Engineer: An arginine on one of the target's helices lies close to another arginine on the binder, an odd feature for a binding site. The target is a DUF59 domain-containing protein from a Chloroflexota bacterium, and the binder is a nanobody, numbered sequentially along its chain.

Target: MPITKQEMERVKEIILDGAKTHFPPDVQFQDANVTVKLDAYDEEFINVELLYIADNPVLDGHLMNTLFRVIDEPILASGITAHTLVRYIDINDPTWRGYHKSSTPPSPEP

Starting nanobody: EVQLVESGGGVVQPGGSLRLSCVASRITVSTTIMAWYRQTPGNQRDWLATIMGSGSTYYADSVKGRFTVSRDNAKNTVYLQMNSLRPEDTALYYCRDLIGDYWGQGTLVTVSS

Predicted starting complex, target first:
């Protein structure tokens, strides 16, 4: 069966909870956009856009690469077996601001 | 240097209870993410429970309802309360700081008749 709305909300809760401690406090996570997508093999995965504000928007690559250490087991324990892909979105990035404003996926500028 | 020291392990009968402690130094348990794991001979370490900086807790299915993770910020200590213990809970128990990736030395729990 497809991943449910309740499961996606649970993933959002776990990721925001973990990220807020995993990163230094100057990285302020505002929200997460959680959607279900299909990979090239028609397998469902959970796509997470993790929205942040920071004085220095270039995040520590090690912290980005190790968030899974915090969130993977709690997500699995919630009964969610689909893989989770996290993307980090600086909400002050002009390209994302246009995407967010229009509520459509990013596209080449006109 | 960061140190995590587990204690409270021992021998207990099936159905019994134990409380493990993990005393931290050089880190603050309320500003990191702490977890408990266990390991039996010849196997990988298994995740049991996580306590987030927020205080939210998460549990592996194998221990839900029997184990409770908590912390005492004044003592800089994380606990694992283990109830309704079974022979299969016999293992070396570790606490871990998930952000810094620091491990304790472990405390042995033996559940046997």

How do they meet?

Analyst: Every structure and outcome here is a computed prediction, with no binding measurements behind it. That target arginine is R69, and it faces the binder's CDR3. The site is mostly helical, including R10, I14, D17, G18, V70, E73, P74 and A77, with T21 and H22 in a loop.

Engineer: The first mutant combines S54V, Y58I, R96K and I99T. What do the original residues touch?

Analyst: In CDR2, S54 and Y58 hydrogen-bond to target D17, and Y58 also rests on R10, I14 and P74. In CDR3, R96 lies against R69, while I99 contacts T21 and H22 and bonds to R69 through its backbone. The set is expected to hurt badly, leaving no reliable pose. Removing both hydroxyls that serve D17 is a plausible cause, but no edit can be singled out.

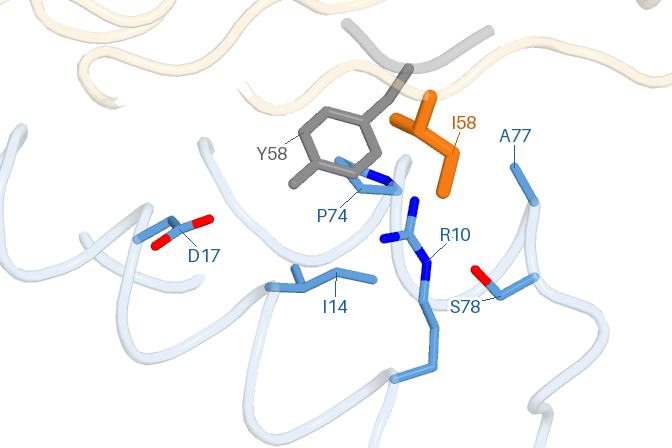
Binder edit Y58I near target R10, I14, D17 and P74, with the old side chain gray, the new one orange and target residues blue. These views use one predicted model apiece and draw its polar contacts as dashes; the text goes by what most predictions agree on, which may be fewer bonds.

Engineer: What about M52L? That CDR2 methionine lies across target D17, G18 and V70.

Analyst: It is expected to hurt severely, and the binder has no dependable placement. Branched leucine may not follow the helix surface as flexible methionine can.

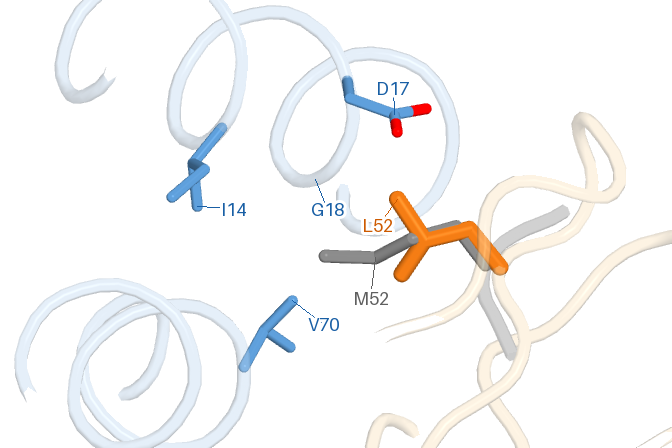
M52L overlaid on the earlier pose, near target D17, G18 and V70.

Engineer: And I33F, in CDR1, where isoleucine contacts target G18, T21 and V70?

Analyst: Expect it to hurt a great deal. No convincing complex forms, probably because the ring needs more room than this spot offers.

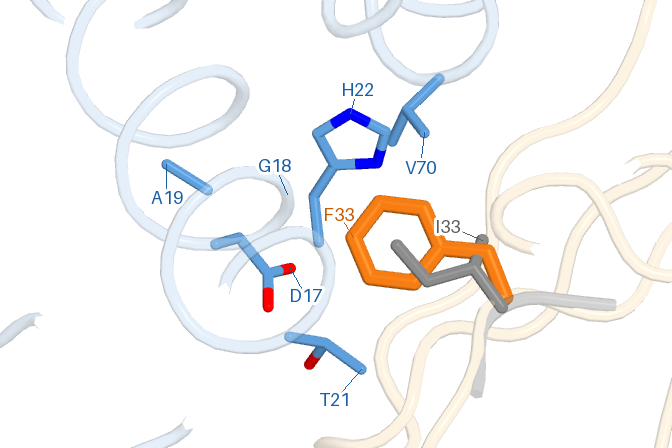
I33F overlaid on the earlier pose, near target G18, T21 and V70.

Engineer: Suppose CDR2 takes G53R, S54A, S56Y and Y58H together.

Analyst: G53 only grazes target T21, while the other three hydrogen-bond to D17. This mutant is expected to hurt heavily, and its pose is uncertain. It replaces D17's hydrogen-bond partners while adding bulk, and either could be responsible.

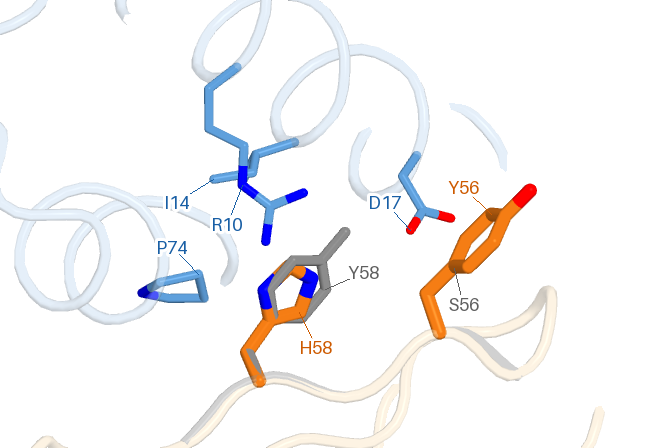
Y58H and S56Y overlaid on the earlier pose, near target R10, I14, D17 and P74.

Engineer: D101 in CDR3 sits against target R69. How does D101Y fare?

Analyst: The edit is expected to hurt considerably, with no trustworthy pose. Aspartate's negative charge likely eases the closeness of binder R96 and target R69, which neutral tyrosine cannot do as well.

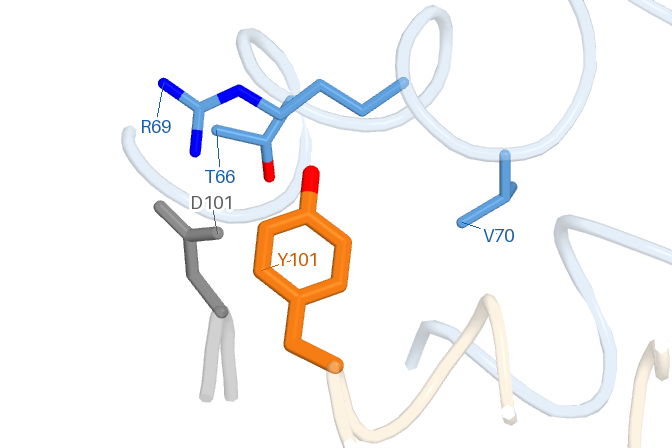
D101Y beside target T66, R69 and V70.

Engineer: What does G53L do, given that glycine's faint contact with target T21?

Analyst: It is expected to hurt sharply. The binder finds no settled position, which suggests that leucine does not fit among the present neighbors.

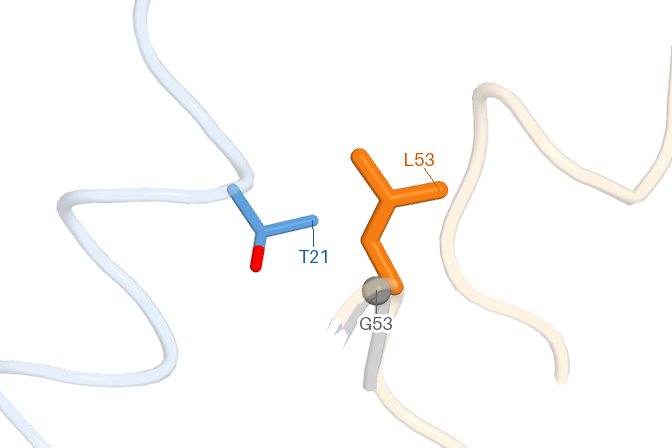
G53L beside target T21.

Engineer: Binder L98 rests on target V70, and its backbone hydrogen-bonds to R69. What about L98V?

Analyst: That is expected to hurt a lot. Valine touches R69 and V70, but the backbone bond disappears, as does R96's contact with R69. Framework Y37 gains a hydrogen bond to target E73, evidently without compensating. Leucine's shape may be what positions CDR3.

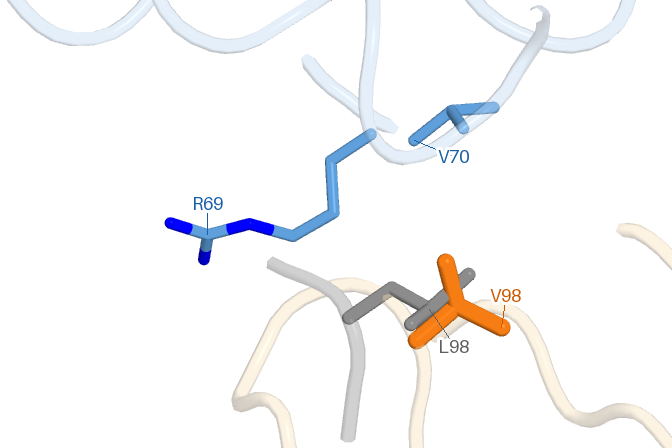
L98V beside target R69 and V70.

Engineer: How about T31N in CDR1? The threonine hardly reaches target T21.

Analyst: It is expected to help, and this mutant becomes the current lead. Asparagine makes just as little contact with T21, so the contacts do not explain the gain.

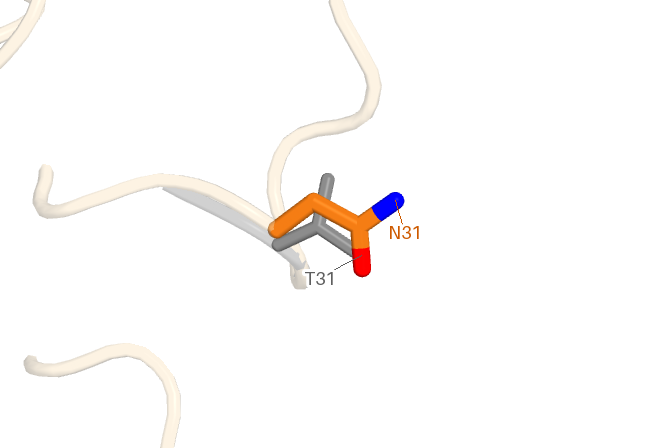
T31N, with no target residue near enough to be drawn.

Engineer: On that lead, what happens with Y58L?

Analyst: Y58 covers target I14 and P74 and hydrogen-bonds to D17. Replacing it is expected to hurt greatly, and no credible pose remains. Leucine is hydrophobic but lacks the broad ring and the hydroxyl, and one or both probably matter.

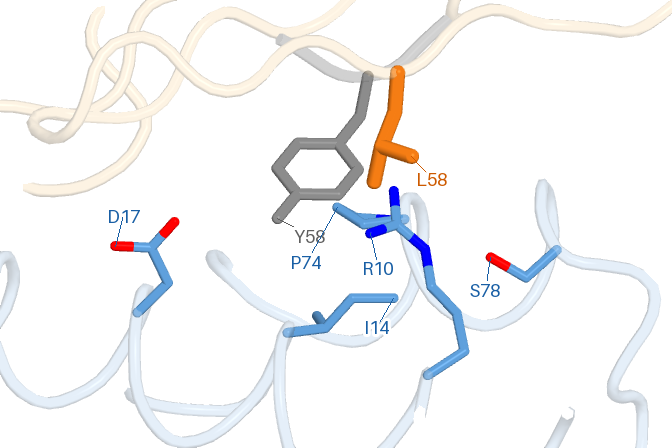
Y58L near target R10, I14, D17 and P74.

Engineer: Take I99H. The isoleucine touches target T21 and H22, with a backbone bond to R69.

Analyst: This edit is expected to help and joins T31N in the current lead. Histidine keeps the R69 bond, lies against H22, and hydrogen-bonds to both its side chain and its backbone. Binder D101 now forms a salt bridge with R69, and I33 trades G18 for H22. A ring that can both pack and hydrogen-bond seems well matched to this polar loop.

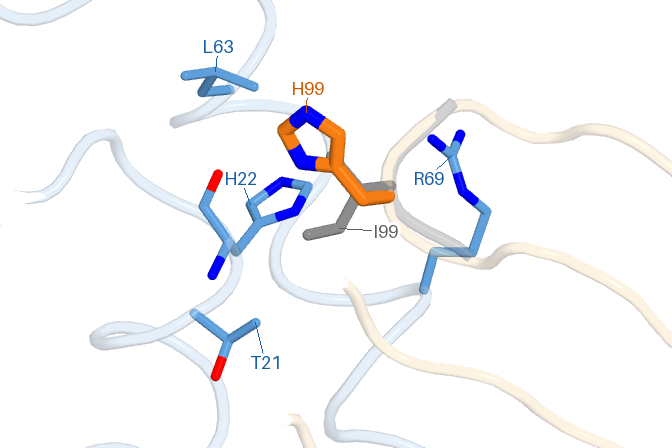
I99H near target T21, H22 and R69.

Engineer: What about G53V, at the glycine that skims target T21?

Analyst: Here it is expected to hurt badly, with no reliable pose. As with leucine, the surroundings may leave too little room for a side chain.

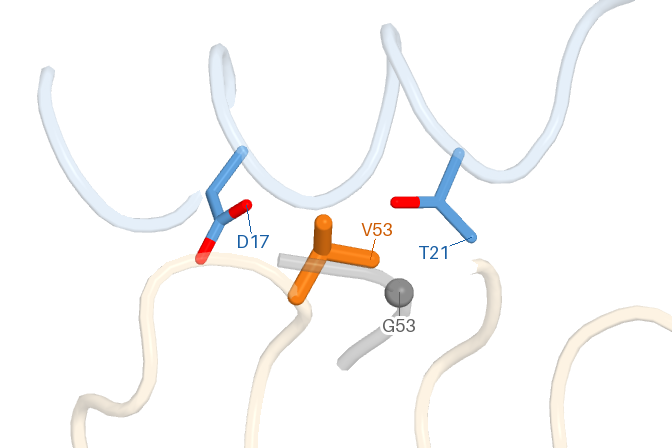
G53V beside target D17 and T21.

Engineer: And T32R, I33S, T50V and G53V in one mutant?

Analyst: I33 contacts target T21, H22 and V70. T32 and G53 just brush T21, and T50 brushes P74. Together the edits are expected to help, and all four enter the current lead.

V53 now rests on T21, and the backbones of V53 and S54 hydrogen-bond to D17. N31 gains a backbone bond to T21, and H99 reaches V70. R32, S33 and V50 make little contact, while M52 leaves G18 and V70 and framework W47 leaves P74. Since G53V fails alone, its effect depends on the accompanying edits. Shrinking residue 33 may make room for it, though this mutant cannot assign credit.

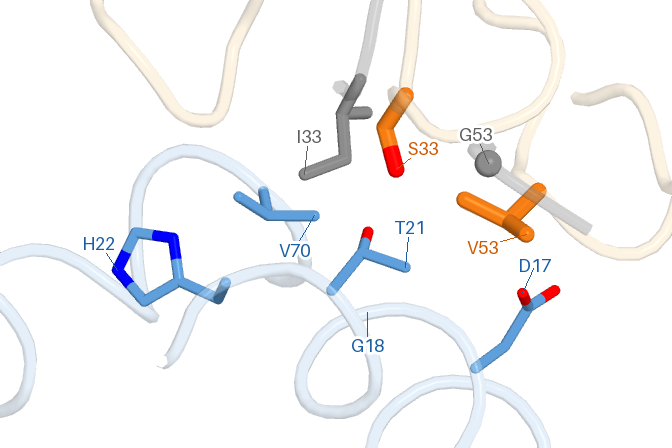
I33S and G53V near target D17, G18, T21, H22 and V70.

Engineer: L98 still has its backbone bond to target R69 and its contact with V70. What does L98M do?

Analyst: It is expected to hurt substantially. Methionine still reaches V70, but residues 98 and 99 both lose their backbone bonds to R69, and R96 loses its contact there. Hydrophobicity alone apparently does not hold the loop in place.

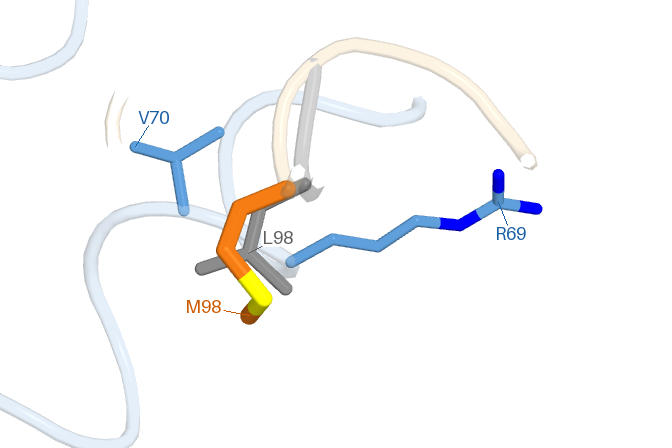
L98M beside target R69 and V70.

Engineer: And L98R, replacing the same leucine against R69 and V70?

Analyst: Expect that to hurt severely, with the pose no longer dependable. Besides losing leucine's shape, it adds a positive charge near target R69 and binder R96, which is probably unfavorable.

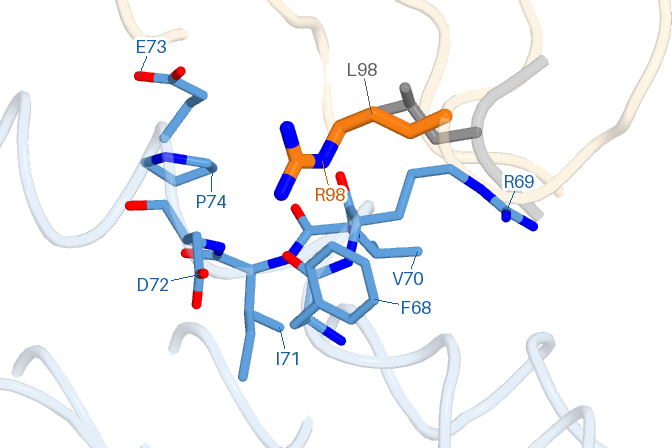
L98R overlaid on the earlier pose, near target R69, V70 and E73.

Engineer: H99I restores the original residue. What is the histidine doing in the current lead?

Analyst: It contacts target G18, H22 and V70, hydrogen-bonds to H22, and bonds to R69 through its backbone. Reverting is expected to hurt a great deal. Isoleucine keeps only the packing against H22, and the backbone bonds from N31, V53 and S54 vanish too. S33, W47 and M52 gain contacts with V70, P74 and G18, respectively, but these fall short. Histidine appears to steady the placement of all three loops.

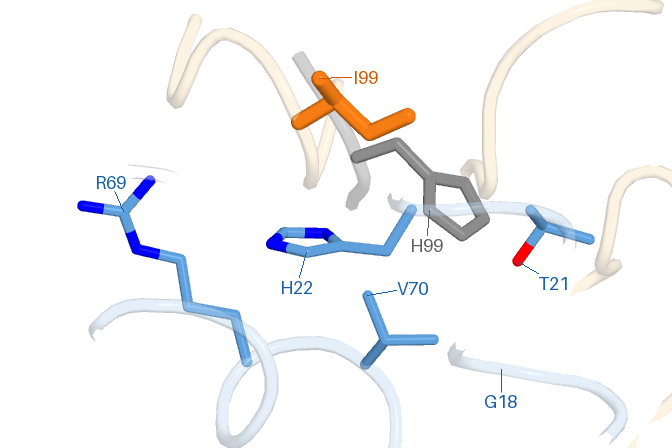
H99I near target G18, T21, H22, R69 and V70.

Engineer: Binder M52 now rests only on target D17. How does M52H fare?

Analyst: It is expected to hurt heavily, leaving no convincing complex. Taken with the leucine result, this suggests the position needs a slender, flexible side chain.

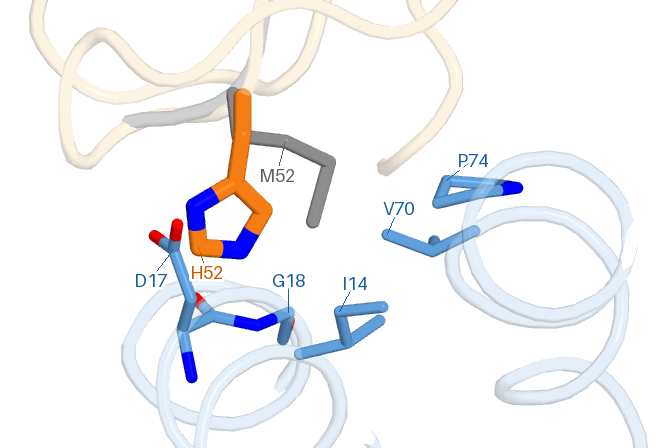
M52H overlaid on the earlier pose, near target I14, D17, G18 and V70.

Engineer: What about S33I? The serine scarcely contacts target V70.

Analyst: Restoring isoleucine is expected to hurt sharply, and the pose becomes uncertain. Both single-edit mutants that pair I33 with V53 fail, which supports the idea that the two cannot be accommodated together.

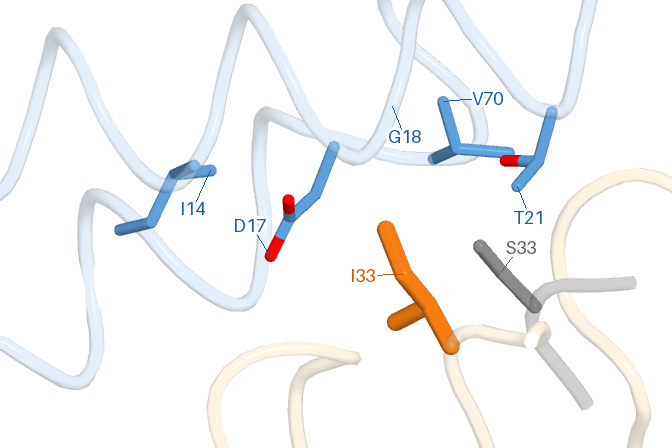
S33I near target D17, G18, T21 and V70.

Engineer: Consider L98A, again at the leucine that meets target V70 and bonds to R69.

Analyst: That edit is expected to hurt considerably. Alanine hardly reaches either residue, H99 loses its backbone bond to R69, and R96 loses its contact. None of the substitutions at 98 shows leucine's backbone bond, so its particular size and shape probably brace CDR3.

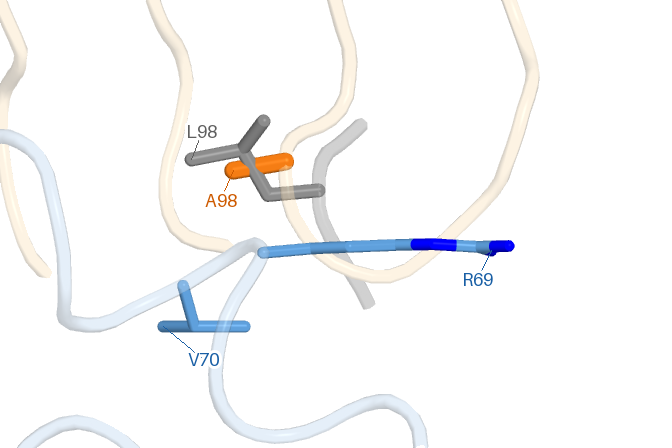
L98A beside target R69 and V70.

Engineer: And V53I? The valine lies on target T21, with a backbone bond to D17.

Analyst: It adds just one carbon, yet is expected to hurt greatly, with no credible pose. The space seems limited even with serine at 33.

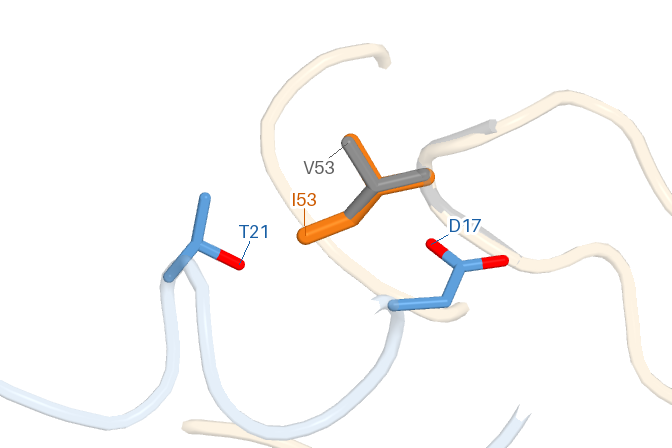
V53I overlaid on the earlier pose, near target D17 and T21.

Engineer: Which design comes out best overall?

Analyst: The current lead, carrying T31N, T32R, I33S, T50V, G53V and I99H. It is predicted to be far better than the start, with a confidently modelled interface.

Its sequence is: EVQLVESGGGVVQPGGSLRLSCVASRITVSNRSMAWYRQTPGNQRDWLAVIMVSGSTYYADSVKGRFTVSRDNAKNTVYLQMNSLRPEDTALYYCRDLHGDYWGQGTLVTVSS

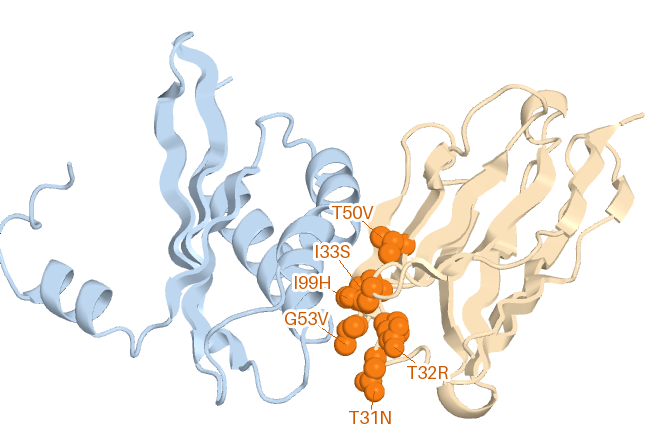
The whole final complex, with the target pale blue, the binder pale orange and side chains that differ from the start as orange spheres.

Engineer: So what does this target want from a binder?

Analyst: The predictions favor hydrogen-bond donors around target D17, supplied by the binder's S54 hydroxyl and the backbones of V53 and S54, with flexible M52 alongside. They favor tyrosine at 58, which covers I14 and P74 and, in this design, hydrogen-bonds to R10. Framework W47 lays its ring on E73 and A77, and N31 bonds to T21 through its backbone.

In CDR3, they favor leucine at 98 against target V70, histidine at 99 against H22, backbone bonds from both to R69, and acidic D101 to pair with that arginine.

They disfavor removing that acid, placing another positive charge at 98, and making even conservative swaps at 52 or 98. Positions 33 and 53 are best chosen together: valine at 53 is favored only with a small residue at 33, and nothing larger than valine is tolerated at 53 in these mutants.